Interviewer: What surface does this minibinder cover on the jacalin-type lectin domain of mouse prostatic spermine-binding protein?

The target sequence is: NVLGNAAGKYFYVQGEDQGQLKGMRIFLSVFKFIKGFQLQFGSNWTDVYGTRSDNFIDFLLEDGEHVIKVEGSAVICLTSLTFTTNKGRVATFGVRRGRYFSDTGGSDKHLVTVNGMHAPGLCVRGIGFKWGN

The starting binder is: GAVEVEERELPPARPGDPDRIVEVRLRDPDGRRTTATLAIRGDRALVLLDNLRWYSFRLDRRGRLRLQPGSSRLDRSDPVMRAVLRVARRRALQ

Here is the predicted structure of the unmutated complex.
């Protein structure tokens, strides 16, 4: 289920067979819209989903650390993503503006990967989350 | 008929945030609807449309929006586009 906007070009981030989610790289526009991202599984970064930018921020998970909650916001593009981990760390990318959304897999589950919708050349429009053990 | 326009400026993300976000809903006389988001900071404006076209502008010293490289192709004859640009210019001048 894709949150934010349901229209655009669909993507599913492949990589969970390469190891556990270890990090993310979030590409931001000048106005701090979410342009695109890469995920790290094991030691490997995925391709860019969405649009690359020179303005990016990494968030690397520590050993034994997992994402247990994601929040975000959207106008035509995603405007923010906030990741909360089992170790109590909270990382926010972008700035919360527009329609709010949140997701979690419950107390025993953590983020495995994501899917979503993007507007090629512009931004990520929507994002969905796969939760597992 | 005229293009109908509704504007809603979102609250700032925090006090003093220089970025203004305005959601715009437009309806042409045929009943077709368009949604746009305007992002404005100083003399810069970004116009995003629900048809995935986008336009980056700088406001010049005479108060005109100057289209920047990388933008989608702009159809200045489209009445909906003219209405969006009127809103963007007015908001950028505020």
């Amino acid at each position: 289920n894709v949150l934010g906007n349901a229209a655009g070009k669909y993507f599913y981030v492949q990589g969970e067979d390469q190891g556990q989610l270890k990090g993310m790289r979030i590409f931001l526009s000048v106005f701090k819209f979410i342009k695109g991202f890469q995920l790290q599984f094991g030691s490997n970064w995925t391709d860019v989903y969405g649009t690359r930018s020179d303005n990016f921020i990494d968030f690397l998970l520590e050993d034994g650390e997992h994402v247990i909650k994601v929040e975000g916001s959207a106008v035509i593009c995603l405007t923010s993503l906030t990741f909360t981990t089992n170790k109590g760390r909270v990382a926010t990318f972008g700035v919360r503006r527009g329609r709010y959304f949140s997701d979690t897999g419950g107390s025993d589950k953590h983020l495995v990967t994501v899917n979503g919708m993007h507007a090629p050349g512009l931004c990520v429009r929507g994002i969905g989350f796969k939760w597992g053990n | 008929g005229a293009v109908e326009v509704e504007e809603r400026e979102l609250p700032p993300a925090r006090p003093g945030d220089p970025d203004r976000i305005v959601e715009v809903r437009l309806r042409d006389p045929d009943g077709r609807r368009t949604t746009a988001t305007l992002a404005i900071r100083g003399d810069r404006a970004l116009v995003l449309l629900d048809n995935l076209r986008w336009y980056s502008f700088r406001l010049d010293r005479r108060g005109r929006l100057r289209l920047q490289p990388g933008s989608s192709r702009l159809d200045r004859s489209d009445p909906v586009m003219r209405a969006v640009l009127r809103v963007a210019r007015r908001r950028a001048l505020q």

Designer: A largely hydrophobic patch, made mostly of loops. Target F31 and F33 lie against binder A39 and L46, target I76 against binder T37 and L48, and target L122 against binder L48 and W54. Target R97 forms a salt bridge with binder D17. These structures and all effects on binding are computed, so they are plausible guesses rather than measurements.

Interviewer: Let's take residues as the binder's unless we call them the target's. The first trial combines P11->D, T37->S and L46->V. P11 makes a backbone hydrogen bond to target R97, T37 touches target V75 and I76, and L46 meets those target phenylalanines. Would ordering this give me a better binder?

Designer: No, a predicted equivalent, so the start remains the parent sequence, the best so far. D11 keeps the backbone bond, S37 keeps target I76, and V46 touches target F31 and L122. The gains and losses may cancel.

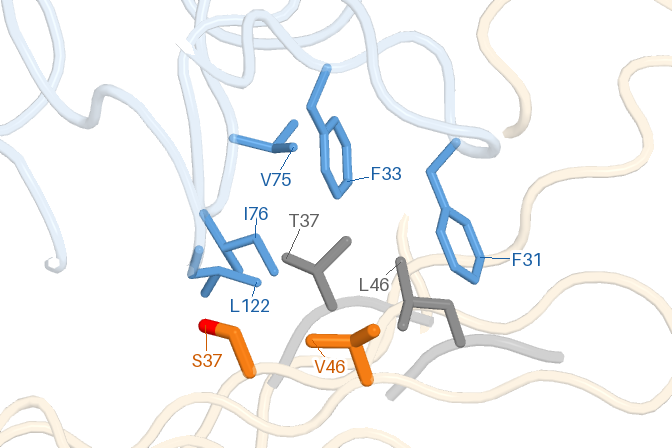
L46->V and T37->S, with old side chains gray, new ones orange, and target F31, F33, V75, I76 and L122 blue. Dashes in these pictures mark polar contacts in a single prediction; the text follows the consensus of the predictions, so the two can differ.

Interviewer: A13->P and D19->L are loop mutations. A13 touches target V95 and R97, while D19 touches target F31 and bonds through its backbone to target R97. Would this variant outcompete the parent sequence?

Designer: Yes, the prediction is that it would, and both mutations carry forward. Those contacts persist, and L19 adds target F33. Leucine probably suits aromatic neighbors better than a carboxylate does, and proline may stiffen the loop, but their effects can't be separated.

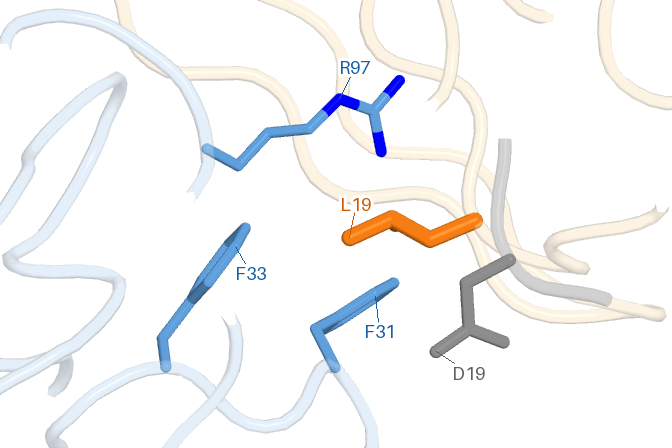
D19->L with target F31, F33 and R97.

Interviewer: R44->W, A45->V and L46->K sit in the fourth strand. R44 touches target F31, A45 grazes it, and L46 contacts target F31, F33, I76 and L122. Would this bind less well?

Designer: Yes, far less well by prediction, with no reliable placement on the target. Burying a charged lysine in that oily patch is a plausible cause, though the other mutations could contribute.

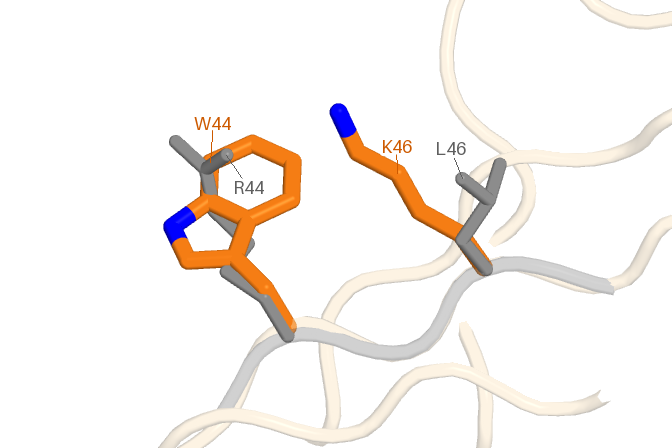
L46->K and R44->W, with the old binder superimposed on the new pose.

Interviewer: Take L49->F in that strand and R91->Q in the helix. Neither original residue consistently touches the target. Is binding better or not?

Designer: It's predicted to be worse. Neither replacement makes steady contact, but L46 loses target F33 and R44 loses target F31, suggesting an indirect shift in the binder's sheet.

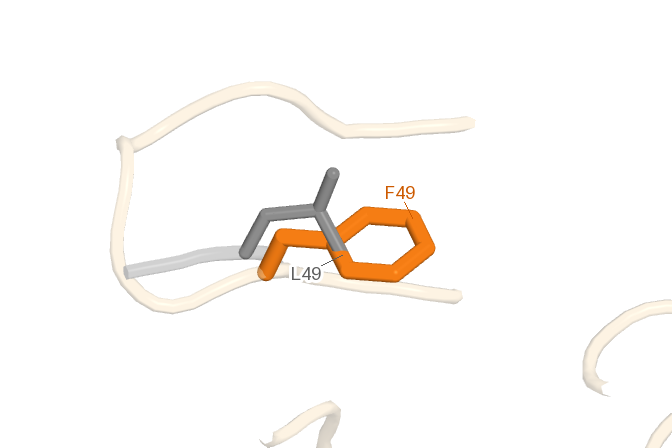
L49->F, with no target residues drawn.

Interviewer: What about L46->V alone, replacing the leucine amid target F31, F33, I76 and L122? Would I be ordering a better binder?

Designer: No, a far worse one in the prediction, without a dependable bound arrangement. Valine may be too short here. It is tolerated in the first trial, so the surrounding sequence apparently matters.

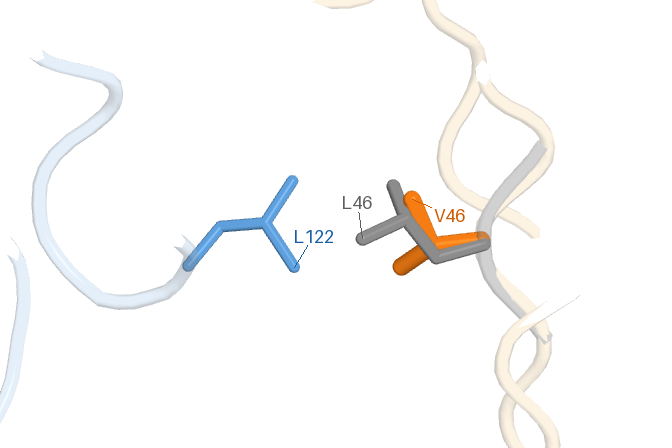
L46->V with target L122, the old binder overlaid on the new pose.

Interviewer: R41->F replaces a third-strand arginine lying against target F31. Would it win out over the parent sequence?

Designer: No, it is expected to lose. F41 still touches target F31, but L19 and R44 lose that contact, and L46 loses target F33. A rigid ring may crowd its neighbors.

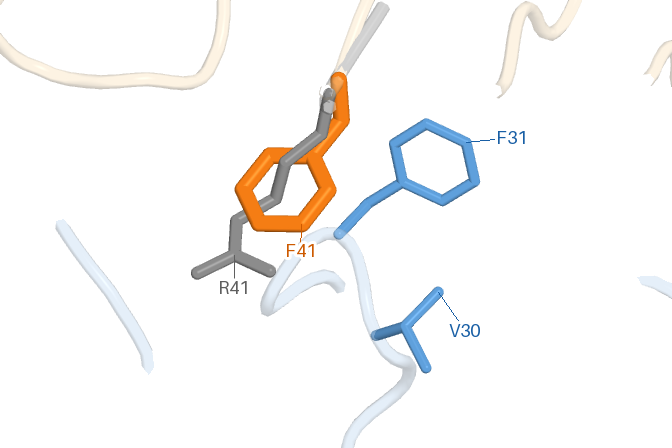
R41->F with target V30 and F31.

Interviewer: R44->Y comes with L46->I. Both original residues touch target F31, and L46 also reaches target F33, I76 and L122. Would binding be weaker?

Designer: Yes, much weaker as modelled, and the binder's position is uncertain. Tyrosine's bulk or isoleucine's branching near the backbone might fit poorly; this trial can't distinguish them.

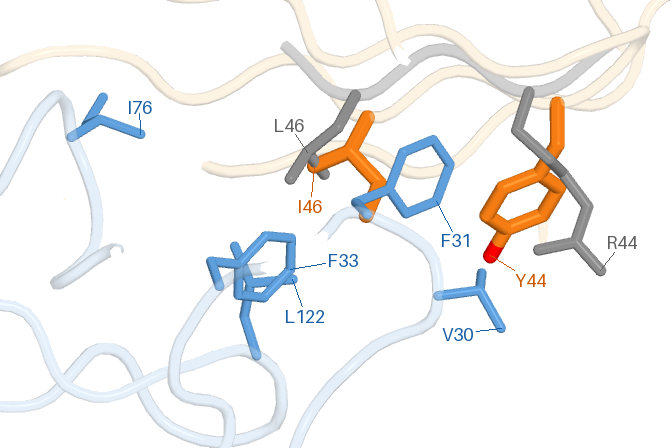
L46->I and R44->Y with target V30, F31, F33, I76 and L122.

Interviewer: Now L19->I and I21->E. L19 covers target F31 and F33, and I21, in the second strand, touches target V75 and R97. Does binding improve?

Designer: No, it's predicted to be far worse. E21 gains a salt bridge with target R97, but I19 misses target F33 and A39 loses both phenylalanines. The charge pair apparently can't repay the lost hydrophobic packing.

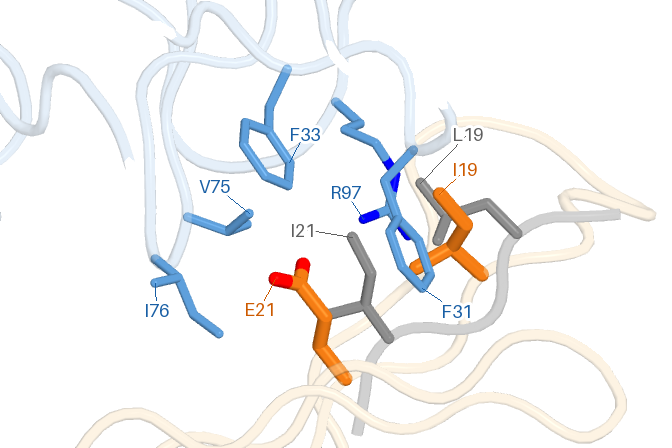
L19->I and I21->E with target F31, F33, V75, I76 and R97.

Interviewer: L48->I alters a fourth-strand contact with target I76. Would ordering it get me something better?

Designer: No, an equivalent binder by prediction, so L48 stays. I48 keeps target I76 and adds target L122, while L46 loses target I76. The similar side chain seems merely to redistribute packing.

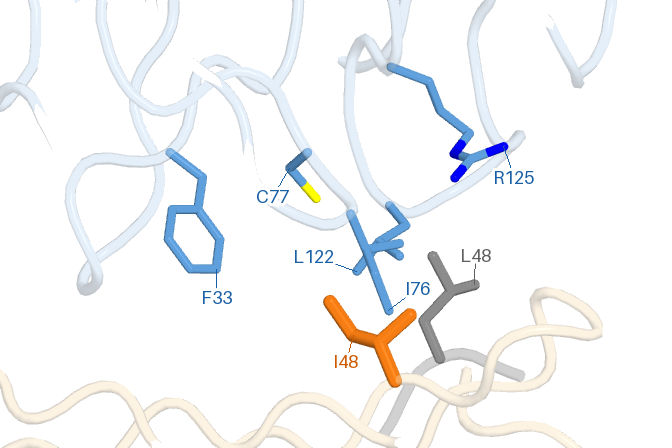
L48->I with target F33, I76, C77, L122 and R125.

Interviewer: I40->F enlarges a third-strand residue that only brushes target F31. Would it outcompete the parent sequence?

Designer: No, it is predicted to lose. F40 gets no better hold, while I21 loses target V75 and L46 loses target I76. The extra bulk may disturb nearby strands.

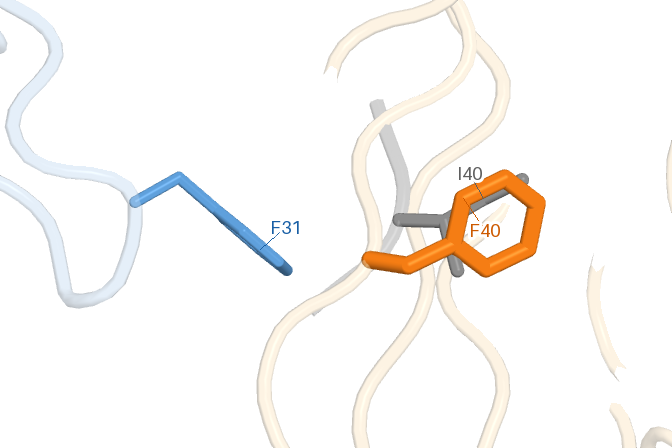
I40->F with target F31.

Interviewer: Consider P11->D with L46->A. P11 now just grazes target R97, while L46 spans target F31, F33, I76 and L122. Would this bind less well?

Designer: Yes, the computed binding is far poorer. D11 remains marginal, and A46 retains only target F31. Alanine probably leaves a gap, although its effect isn't isolated.

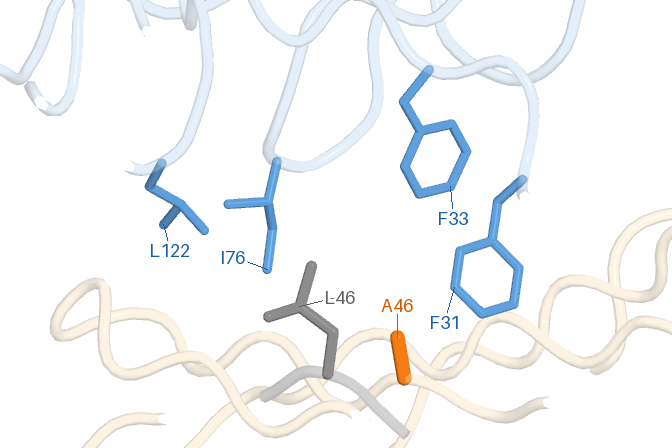
L46->A with target F31, F33, I76 and L122.

Interviewer: Next come P13->S, T37->S and L46->I. P13 touches target V95 and R97, T37 touches target I76, and L46 fills that same hydrophobic patch. Is binding better or not?

Designer: Better, the prediction says, and all three enter the parent sequence. S13 keeps target R97, S37 keeps target I76, and I46 touches target F31 and L122. L48 also regains target L122. Both trials that tolerate a replacement for L46 include T37->S, so serine may make room for a differently branched residue, but no trial isolates that.

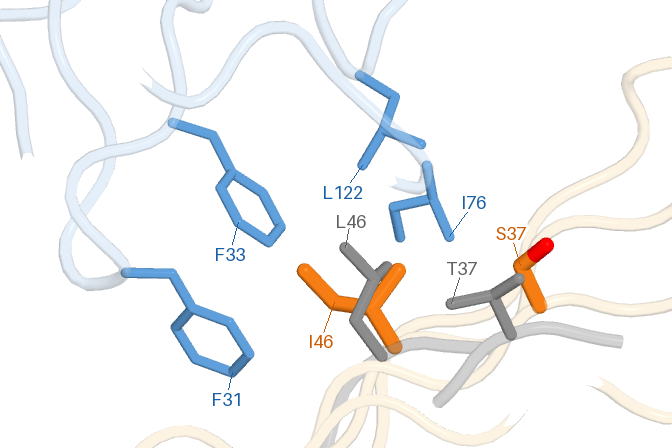
L46->I and T37->S with target F31, F33, I76 and L122.

Interviewer: P12->Y is paired with L48->Q. Loop residue P12 skims target R97, and L48 now contacts target I76, L122 and R125. Would this be a better binder to order?

Designer: No, it's predicted to be far worse, with no trustworthy binding geometry. Polar glutamine probably suits those hydrophobic neighbors poorly, though losing proline could also unsettle the loop.

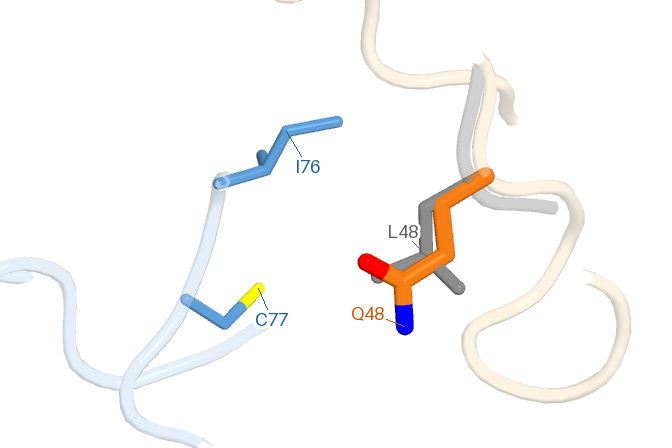
L48->Q with target I76 and C77, the old binder superimposed on the new pose.

Interviewer: How about I40->Y and W54->V? I40 hardly touches target F31. W54, in the fifth strand, hydrogen-bonds to the backbone of target P120 and rests against target G121 and L122. Would the variant beat the parent sequence?

Designer: Plausibly not; they are modelled as evenly matched, and neither mutation is kept. Y40 stays peripheral and V54 retains only target L122. New contacts between L10 and target R97 might compensate.

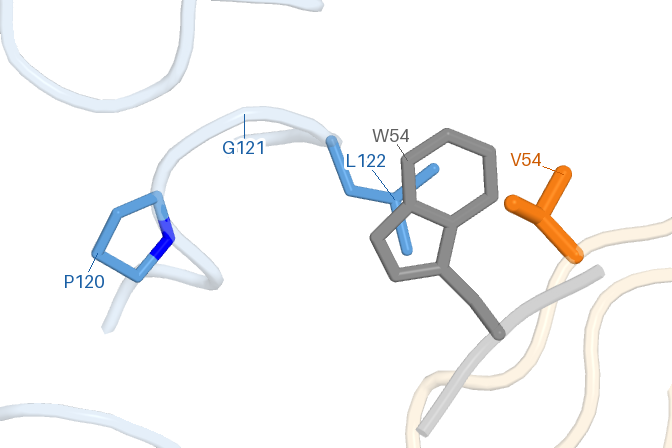
W54->V with target P120, G121 and L122.

Interviewer: L10->V and R14->N change the loop. L10 lightly touches target V75 and R97, and R14 has no consistent partner. Would binding suffer?

Designer: Yes, severely, according to the prediction. Both positions remain marginal, yet L19 loses target F31 and A39 loses target F31 and F33. The mutated residues' own contacts don't explain this.

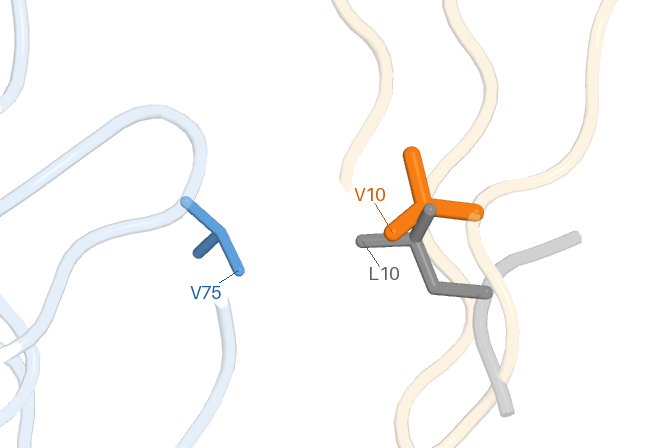
L10->V with target V75.

Interviewer: R41->M replaces an arginine that now hydrogen-bonds to the backbone of target V30 and touches target F31. Is binding better afterward?

Designer: Yes, predicted binding improves, and M41 joins the parent sequence. It gives up the hydrogen bond but keeps target F31, while R44 gains target V30. A flexible, uncharged chain may settle against that ring better than either charged arginine or rigid phenylalanine.

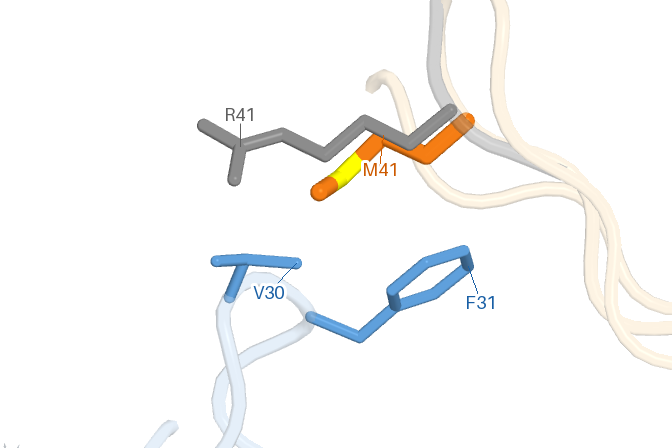
R41->M with target V30 and F31.

Interviewer: L19->W enlarges the residue nestled among target F31, F33 and R97. Would ordering it give me a better binder?

Designer: No, the expectation is a far worse one, with no convincing placement. Tryptophan is probably too large for the space leucine occupies.

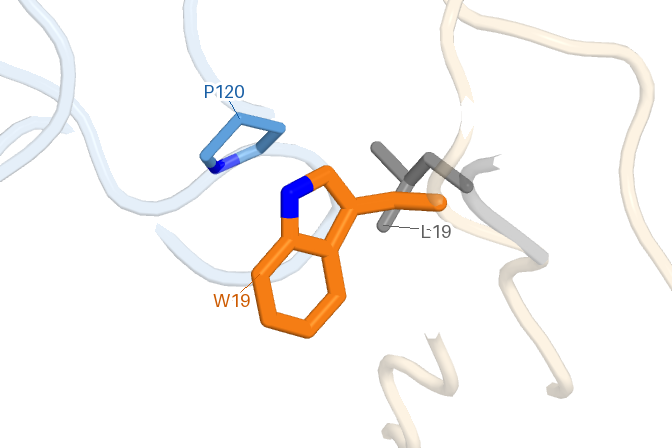
L19->W with target P120, the old binder overlaid on the new pose.

Interviewer: Take R14->D, D17->E and W54->V. R14 grazes target V95 and R96, D17 pairs with target R97, and W54 meets target P120, G121 and L122. Would this outcompete the parent sequence?

Designer: No, it is predicted to lose badly, and its contacts are uncertain. Since W54->V is tolerated in another combination, suspicion leans toward the loop, where longer glutamate might misalign the salt bridge or the charge reversal might alter the shape.

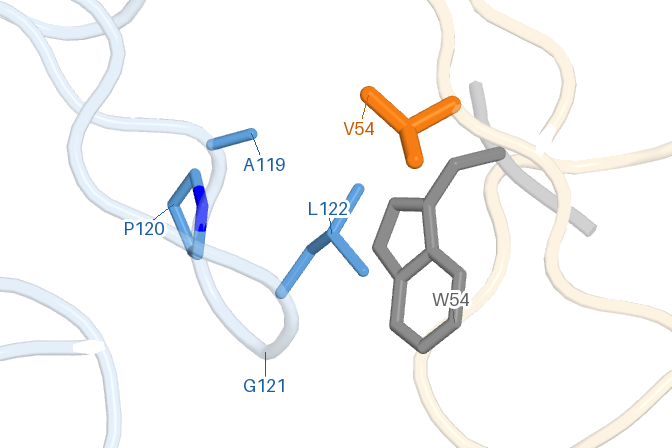
W54->V with target A119, P120, G121 and L122.

Interviewer: D17->Q and I40->R replace the partner of target R97 and a faint contact with target F31, respectively. Would this bind less well?

Designer: Yes, far less well as computed, with no clear bound position. Neutral glutamine cannot form the salt bridge, which may matter, though arginine could also disrupt the binder's strand.

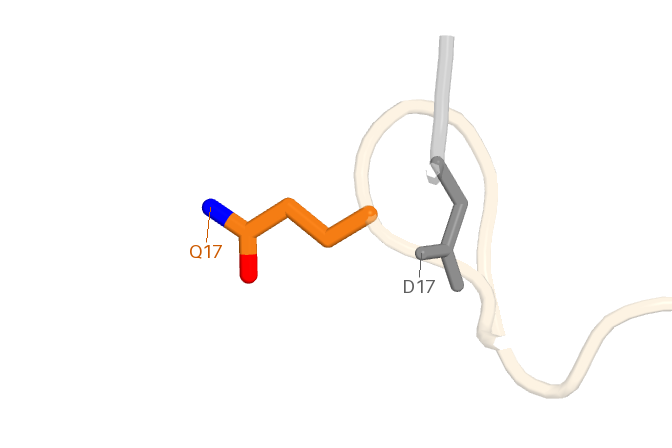
D17->Q, with the old binder superimposed on the new pose.

Interviewer: Which design comes out best overall?

Designer: The one carrying A13->S, D19->L, T37->S, R41->M and L46->I. It is predicted to bind far better than the start, with a confidently modelled interface.

Its sequence is: GAVEVEERELPPSRPGDPLRIVEVRLRDPDGRRTTASLAIMGDRAIVLLDNLRWYSFRLDRRGRLRLQPGSSRLDRSDPVMRAVLRVARRRALQ

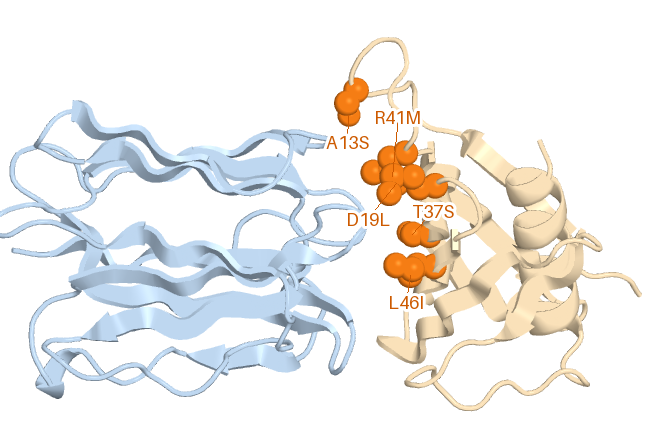
The whole final complex, with the target pale blue, the binder pale orange and side chains that differ from the start as orange spheres.

Interviewer: What does this target want from a binder?

Designer: The predictions favor moderately sized hydrophobic side chains around target F31 and F33. L19 and small A39 touch both rings, flexible M41 and R44 lie against target F31, and I46 links target F31, I76 and L122. Position 46 does well with leucine, or with isoleucine alongside S13 and S37. Position 48 accepts leucine or isoleucine against target I76, and hydrophobic I21 covers target V75.

Around that core, the favored design keeps D17 paired with target R97 and S13 hydrogen-bonded to the backbone of target G98. W54 covers target G121 and L122, though it looks replaceable in at least one combination.

The predictions argue against large rings at 19 and 41 and, less directly, against charged or polar residues at 21, 46 and 48. Shortening residue 46 is risky, as are combinations that replace D17. Even positions with little target contact deserve care, since changing them can cost the modelled packing on the target's phenylalanines.